A phenylalanine juts from a helix at this site, flanked by tryptophans, charged residues and a proline-rich loop. It belongs to the target, a MalT-like TPR region domain-containing protein from Micromonospora sp. HM5-17.

Target sequence: MTAEAEREFTNGGGDGLPWPSPFDAASFASEAAWCFLRIGDHPTAVTWLDQALVYRDASRIRSRALAQLMLAVALLGQGRVDQACALVDEALEATTNLGSALLLEHLHHVNVLLGPHLHRVTGVSDTAARLSEAIRDRTWIATAAVVHEVSATS

The starting design, a 72-residue minibinder with two helices: NEEYEELKEYLKEKFEEFLKAFEKAEAKTDDSDPEDRPKLEKAYEQLKILMEAFDKALEKMEEEEEKEEEEE

All structures and binding outcomes here come from computation, with nothing measured. Swaps are always in the binder, and each mutant is built on and compared with the best so far, the working design.

## Mutant 1

Can I order Phe18Arg/Phe22Trp/Lys60Arg without worrying about losing binding?

Result: No, predicted binding drops sharply. In the first helix, binder Phe18 rests on target Pro22 and Phe28, the central phenylalanine, while binder Phe22 meets target Phe23. The mutant has no reliable placement. Putting arginine's charge among those rings may be costly, though the swaps cannot be separated.

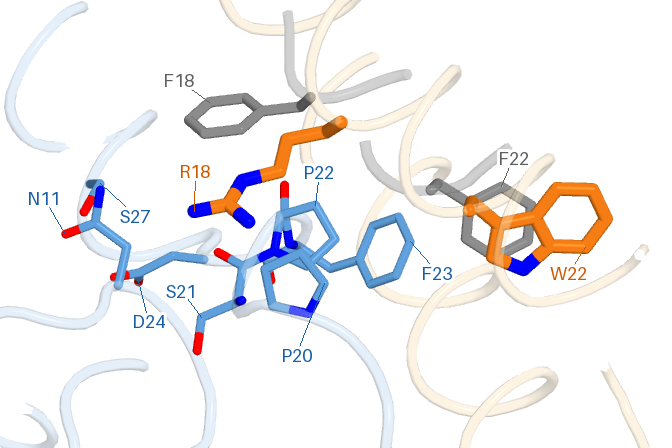
Phe18Arg/Phe22Trp near target Pro22 and Phe23, with old side chains gray, new ones orange and target residues blue. Here and below, any dashes link polar atoms that lie close in one sampled model; the discussion ignores those that don't recur across predictions.

## Mutant 2

Does Tyr10Asn/Phe22Trp/Phe54Ile reduce the binder's affinity for the target?

Result: Yes, predicted affinity falls greatly. Binder Tyr10 hydrogen-bonds to target Glu31 and lies against Trp34 and Cys35; binder Phe54, in the second helix, touches target Phe28. No dependable complex emerges. Asparagine and isoleucine may be too short to replace these rings.

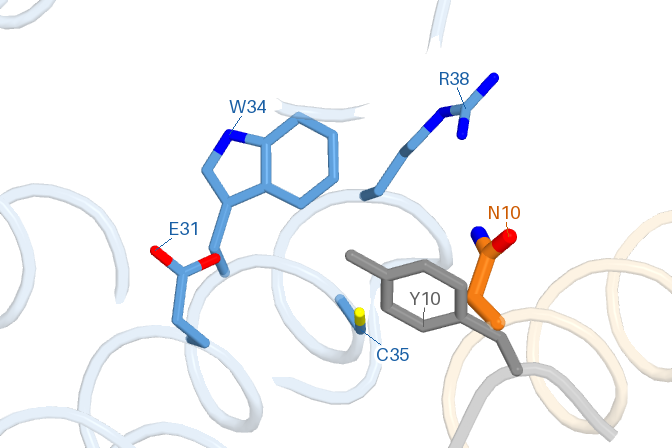
Tyr10Asn beside target Glu31, Trp34 and Cys35.

## Mutant 3

Suppose Lys42Thr/Ala57Phe were present. Would this become a poorer binder?

Result: Yes, a far poorer one by prediction, with no trustworthy bound arrangement. Binder Lys42 only grazes target Asp15, but binder Ala57 sits against target Trp48. A phenyl ring may not fit where a methyl group does.

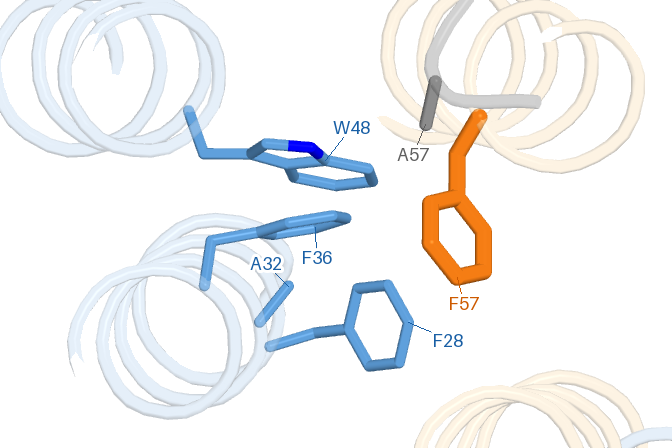
Ala57Phe near target Phe36 and Trp48.

## Mutant 4

Would you expect Leu7Phe/Lys39Val to loosen the binder's hold?

Result: Yes, the predicted hold loosens greatly, leaving the binder's position uncertain. Binder Leu7 nestles against target Trp34, Cys35 and Arg38, and binder Lys39 lies along target Leu17 and Pro18. A rigid ring could crowd the first spot, and valine could fall short of the second.

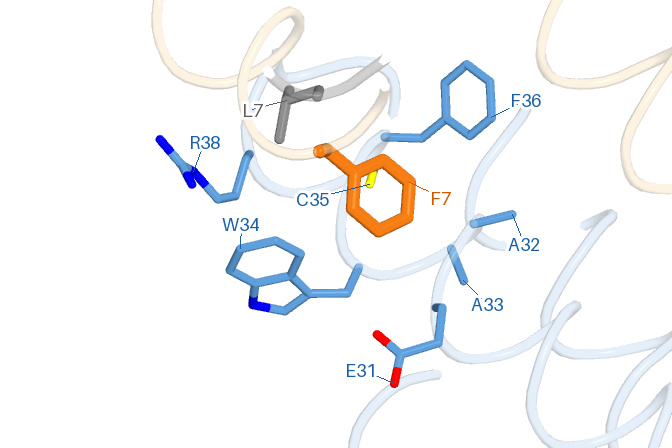
Leu7Phe beside target Trp34, Cys35 and Arg38.

## Mutant 5

Can I order Tyr10Arg/Leu11Arg/Leu40His without risking binding?

Result: No, computed binding drops steeply, and no convincing complex forms. Besides removing Tyr10's ring, the swaps replace the leucines covering target Phe28, Ala32 and Cys35 (binder Leu11) and target Trp19 (binder Leu40). Burying arginine at position 11 is a plausible liability.

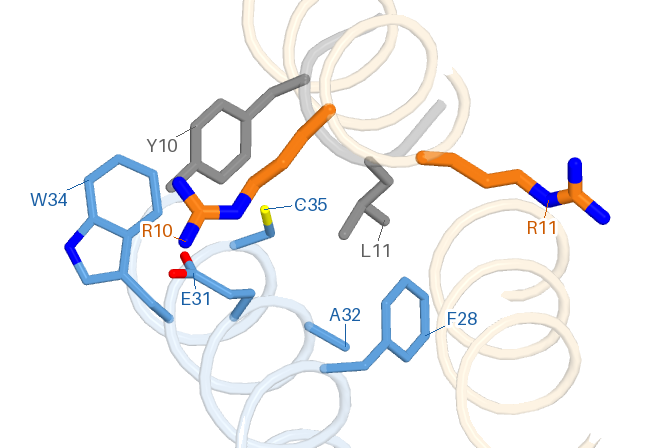
Tyr10Arg/Leu11Arg facing target Phe28, Glu31 and Cys35.

## Mutant 6

Does Thr29Ile/Ala53Trp reduce affinity?

Result: Yes, the predicted loss is large, with no settled placement. Thr29, in the binder's loop, has no lasting contact, whereas binder Ala53 fits against target Phe28 and Trp48. Tryptophan is probably too bulky there.

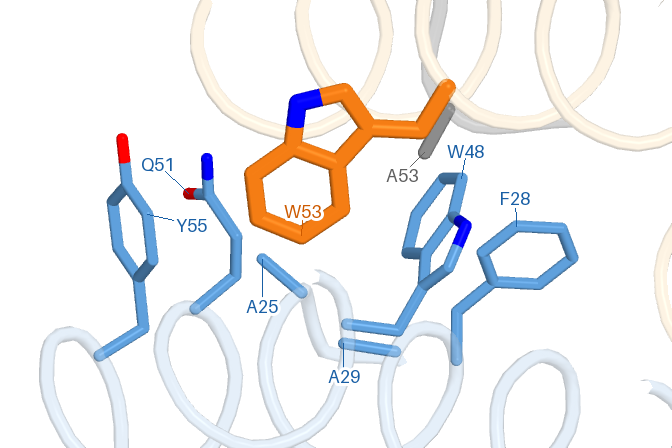
Ala53Trp near target Phe28 and Trp48.

## Mutant 7

With Phe22Glu/Glu64Asp, would this be a poorer binder?

Result: Yes, a much poorer one in the model, which cannot place it reliably. Glutamate replaces the ring that meets target Phe23 with a charge. Binder Glu64 touches target Ile39 and Asp41, and shortening it to aspartate keeps a negative charge that could repel Asp41.

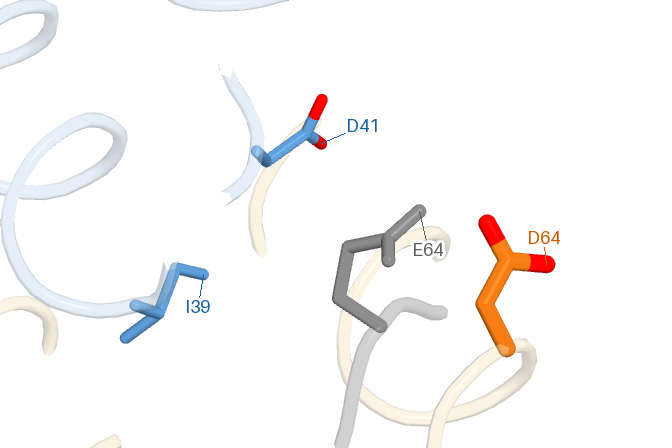
Glu64Asp beside target Ile39 and Asp41.

## Mutant 8

Would you expect Tyr10His/Leu47Ala/Ala53Gln to loosen the hold?

Result: No, the predicted hold tightens, and this becomes the working design. Binder His10 keeps the hydrogen bond to target Glu31 and the contact with Trp34, but lets go of Cys35. Binder Ala47 touches target Phe28, where leucine had no steady partner. Binder Gln53 leaves Phe28, lies against target Phe36 and hydrogen-bonds to Trp48.

The binder also shifts, bringing its Lys14 and Phe15 onto target Phe28 and taking Phe54 off it. The smaller residue at 47 may permit this reseating, but no swap can claim the gain alone.

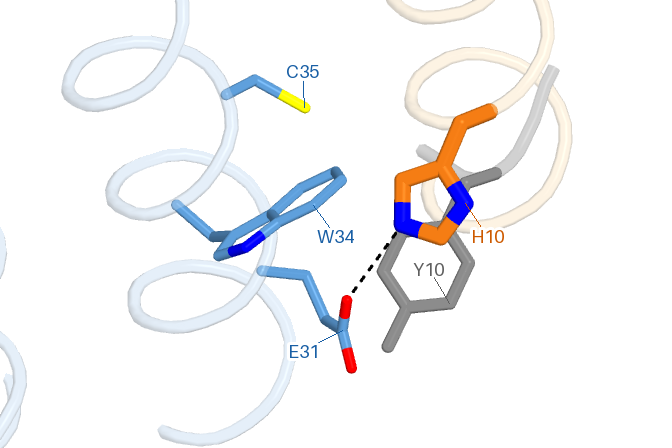
Tyr10His beside target Glu31, Trp34 and Cys35.

## Mutant 9

Can I order Phe54Tyr/Ala57Ile/Met61Tyr without worrying about binding?

Result: No, predicted binding falls sharply, with no credible complex. Binder Phe54 now rests on target Cys35, Phe36 and Ile39, while binder Ala57 and Met61 skim the same area. Enlarging all three may overcrowd it.

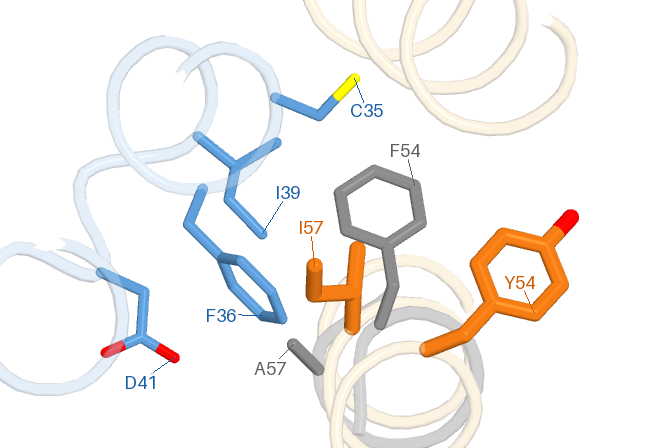
Phe54Tyr/Ala57Ile near target Cys35, Phe36 and Ile39.

## Mutant 10

Does Phe15Glu/Ala21Glu/Ile49Leu reduce affinity?

Result: Yes, computed affinity drops greatly, and the binder's placement becomes unclear. Binder Phe15 touches target Phe28, binder Ala21 meets target Trp19 and Pro20, and binder Ile49 meets target Trp48. Carboxylates facing nonpolar rings seem likelier culprits than the conservative leucine.

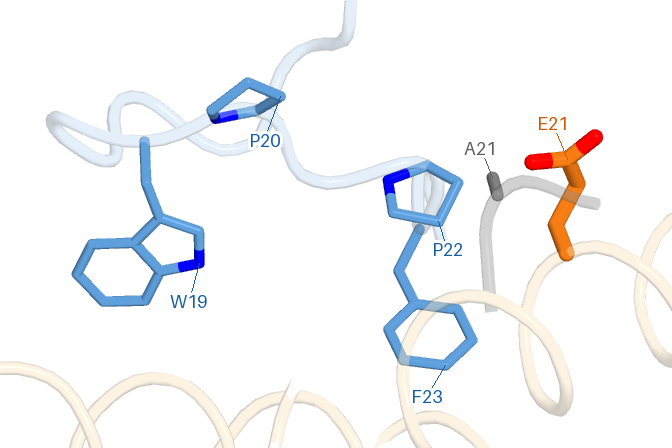
Ala21Glu beside target Trp19 and Pro20.

## Mutant 11

Suppose Phe18Tyr/Gln46Lys were present. Would this become a poorer binder?

Result: No, a better one by prediction, and both swaps join the working design. Binder Tyr18 keeps phenylalanine's contacts with target Trp19 and Ala25, leaves Phe28 and adds Phe23 and Asp24. Binder Lys46 trades contact with target Trp48 and a hydrogen bond to Gln51 for packing against Ala25 and Tyr55.

The binder shifts again, and its Phe22 and Ala25 reach target Leu17. Tyrosine may suit this partly polar loop by keeping a ring while adding a hydroxyl, although the credit belongs to the pair.

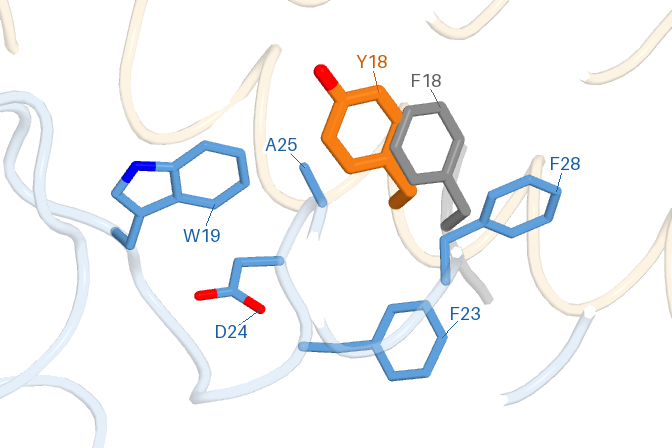
Phe18Tyr among target Trp19, Phe23, Asp24 and Ala25.

## Mutant 12

Would you expect Met51Ile/Lys60Arg/Glu68Ala to loosen the hold?

Result: No, the predicted hold is about the same, and the working design stays. Binder positions 51 and 68 make no steady contact before or after. Binder Arg60, like lysine, leans on target Phe36 and forms a salt bridge with Asp41, so either positive side chain seems to serve.

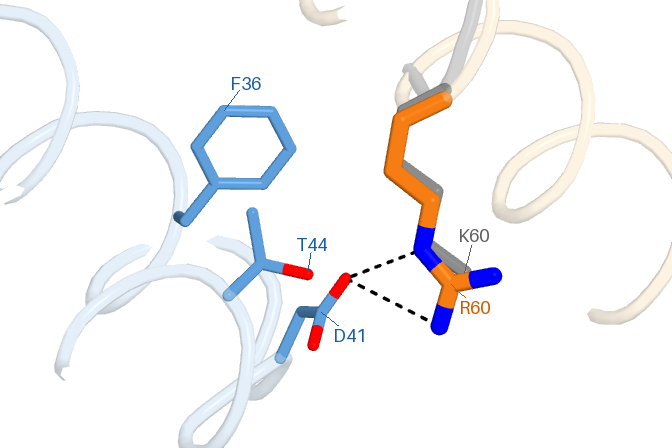
Lys60Arg beside target Phe36 and Asp41.

## Mutant 13

Can I order Ala43Phe/Phe54Ala without losing binding?

Result: No, predicted binding drops heavily. Binder position 43 moves from target Leu17 to Trp19, and as the binder shifts, its Tyr18 and Ala21 lose Trp19. The new ring may displace them. Binder Ala54 still touches target Phe28, but has much less surface to offer.

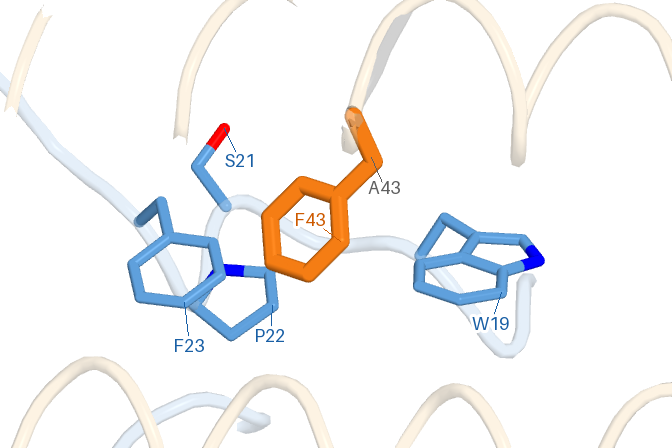
Ala43Phe near target Trp19 and Phe23.

## Mutant 14

Does Lys39Arg/Ala43Phe/Glu64Arg reduce affinity?

Result: Yes, predicted affinity falls. Binder Arg64 removes the like-charge pairing with target Asp41 and hydrogen-bonds to the backbone of Ile39. However, binder positions 39 and 43 lose target Gly16 and Leu17, respectively, and a shift takes binder Lys14 and Phe15 off target Phe28. Those losses may outweigh any local benefit.

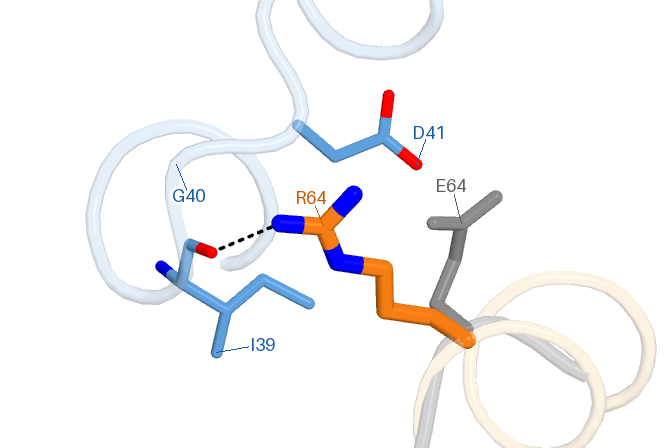
Glu64Arg beside target Ile39 and Asp41.

## Mutant 15

With Ala43Phe/Lys60Arg, would this be a poorer binder?

Result: Yes, a poorer one in the model. Binder Phe43 keeps target Leu17 and adds Asp15, but binder Tyr18 and Ala21 lose target Trp19, and binder Phe22 loses Leu17. Arg60 keeps its contacts and appears harmless in mutant 12, which points to Phe43 disturbing the packing around the target loop.

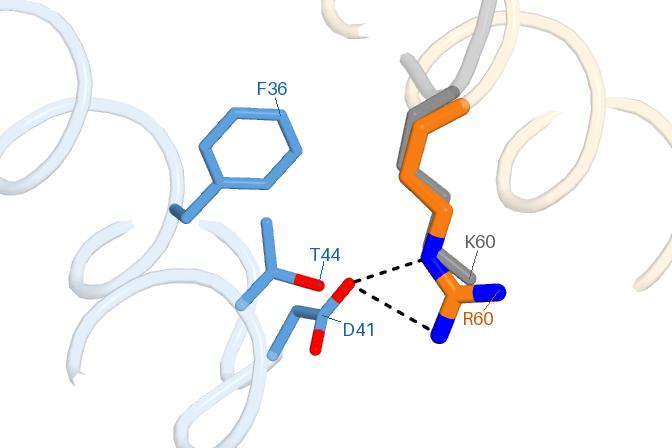
Lys60Arg next to target Phe36 and Asp41.

## Mutant 16

Would you expect Tyr4Phe/Met61Val to loosen the hold?

Result: Yes, the predicted hold loosens. Binder Phe4 touches target Ile39 just as tyrosine does. Binder Val61 keeps target Phe36 but misses Cys35, which methionine reaches. Elsewhere, binder His10 gains Cys35 and Leu7 loses target Trp34. Valine's shorter reach may matter, though it is not tested alone.

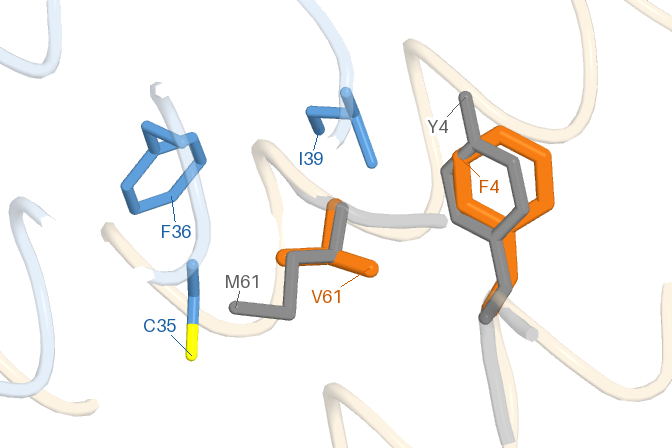
Tyr4Phe/Met61Val near target Cys35, Phe36 and Ile39.

## Mutant 17

Can I order Glu3Leu/Tyr18Gln/Leu50Glu without worrying about binding?

Result: No, predicted binding falls steeply, with no dependable complex. The swaps remove binder Glu3's salt bridge to target Arg38, take Tyr18's ring from the target loop, and put a charge where binder Leu50 covers target Ala25, Phe28 and Trp48. Any of these could contribute.

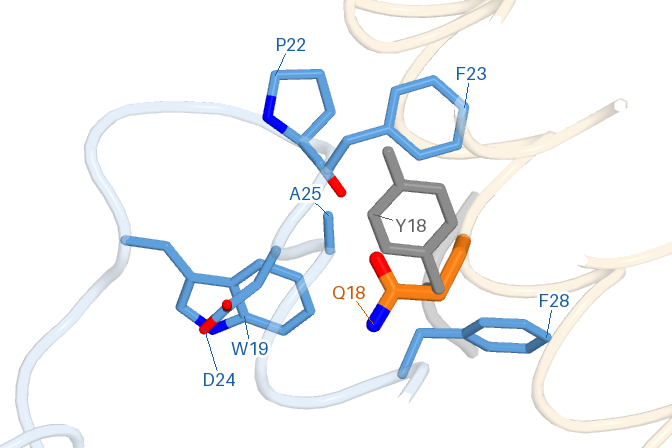
Tyr18Gln near target Trp19, Phe23 and Asp24.

## What the target wants

The best design is mutant 11, carrying Tyr10His/Phe18Tyr/Gln46Lys/Leu47Ala/Ala53Gln. It is predicted to bind far better than the start, with a confidently modelled interface.

Its sequence: NEEYEELKEHLKEKFEEYLKAFEKAEAKTDDSDPEDRPKLEKAYEKAKILMEQFDKALEKMEEEEEKEEEEE

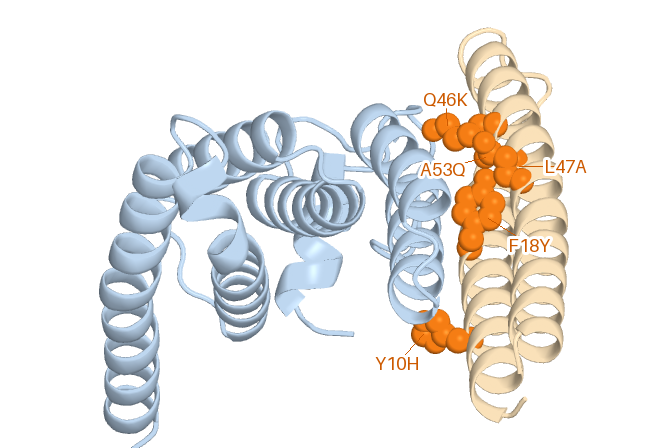
The final complex, with the target pale blue, the binder pale orange and side chains that differ from the start as orange spheres.

The predictions favor a nonpolar core, with binder Leu11, Phe15, Leu50 and Phe54 around target Phe28, and binder Leu7 and Met61 reaching target Cys35. Along the target's Leu17-to-Asp24 loop, they favor rings at binder positions 18 and 22 and small residues at 21 and 43. Near target Trp48, they favor alanine at binder position 57 and accommodate glutamine at 53.

Polar partners complete the modelled interface: binder Glu3 for target Arg38, a hydrogen-bonding ring such as His10 for target Glu31, and lysine or arginine at 60 for target Asp41.

Because the swaps come in groups, these preferences are inferences. The predictions argue against charges facing the nonpolar patches, shortening core side chains such as Phe54 and Met61, and bulky rings at binder positions 43, 53 and 57.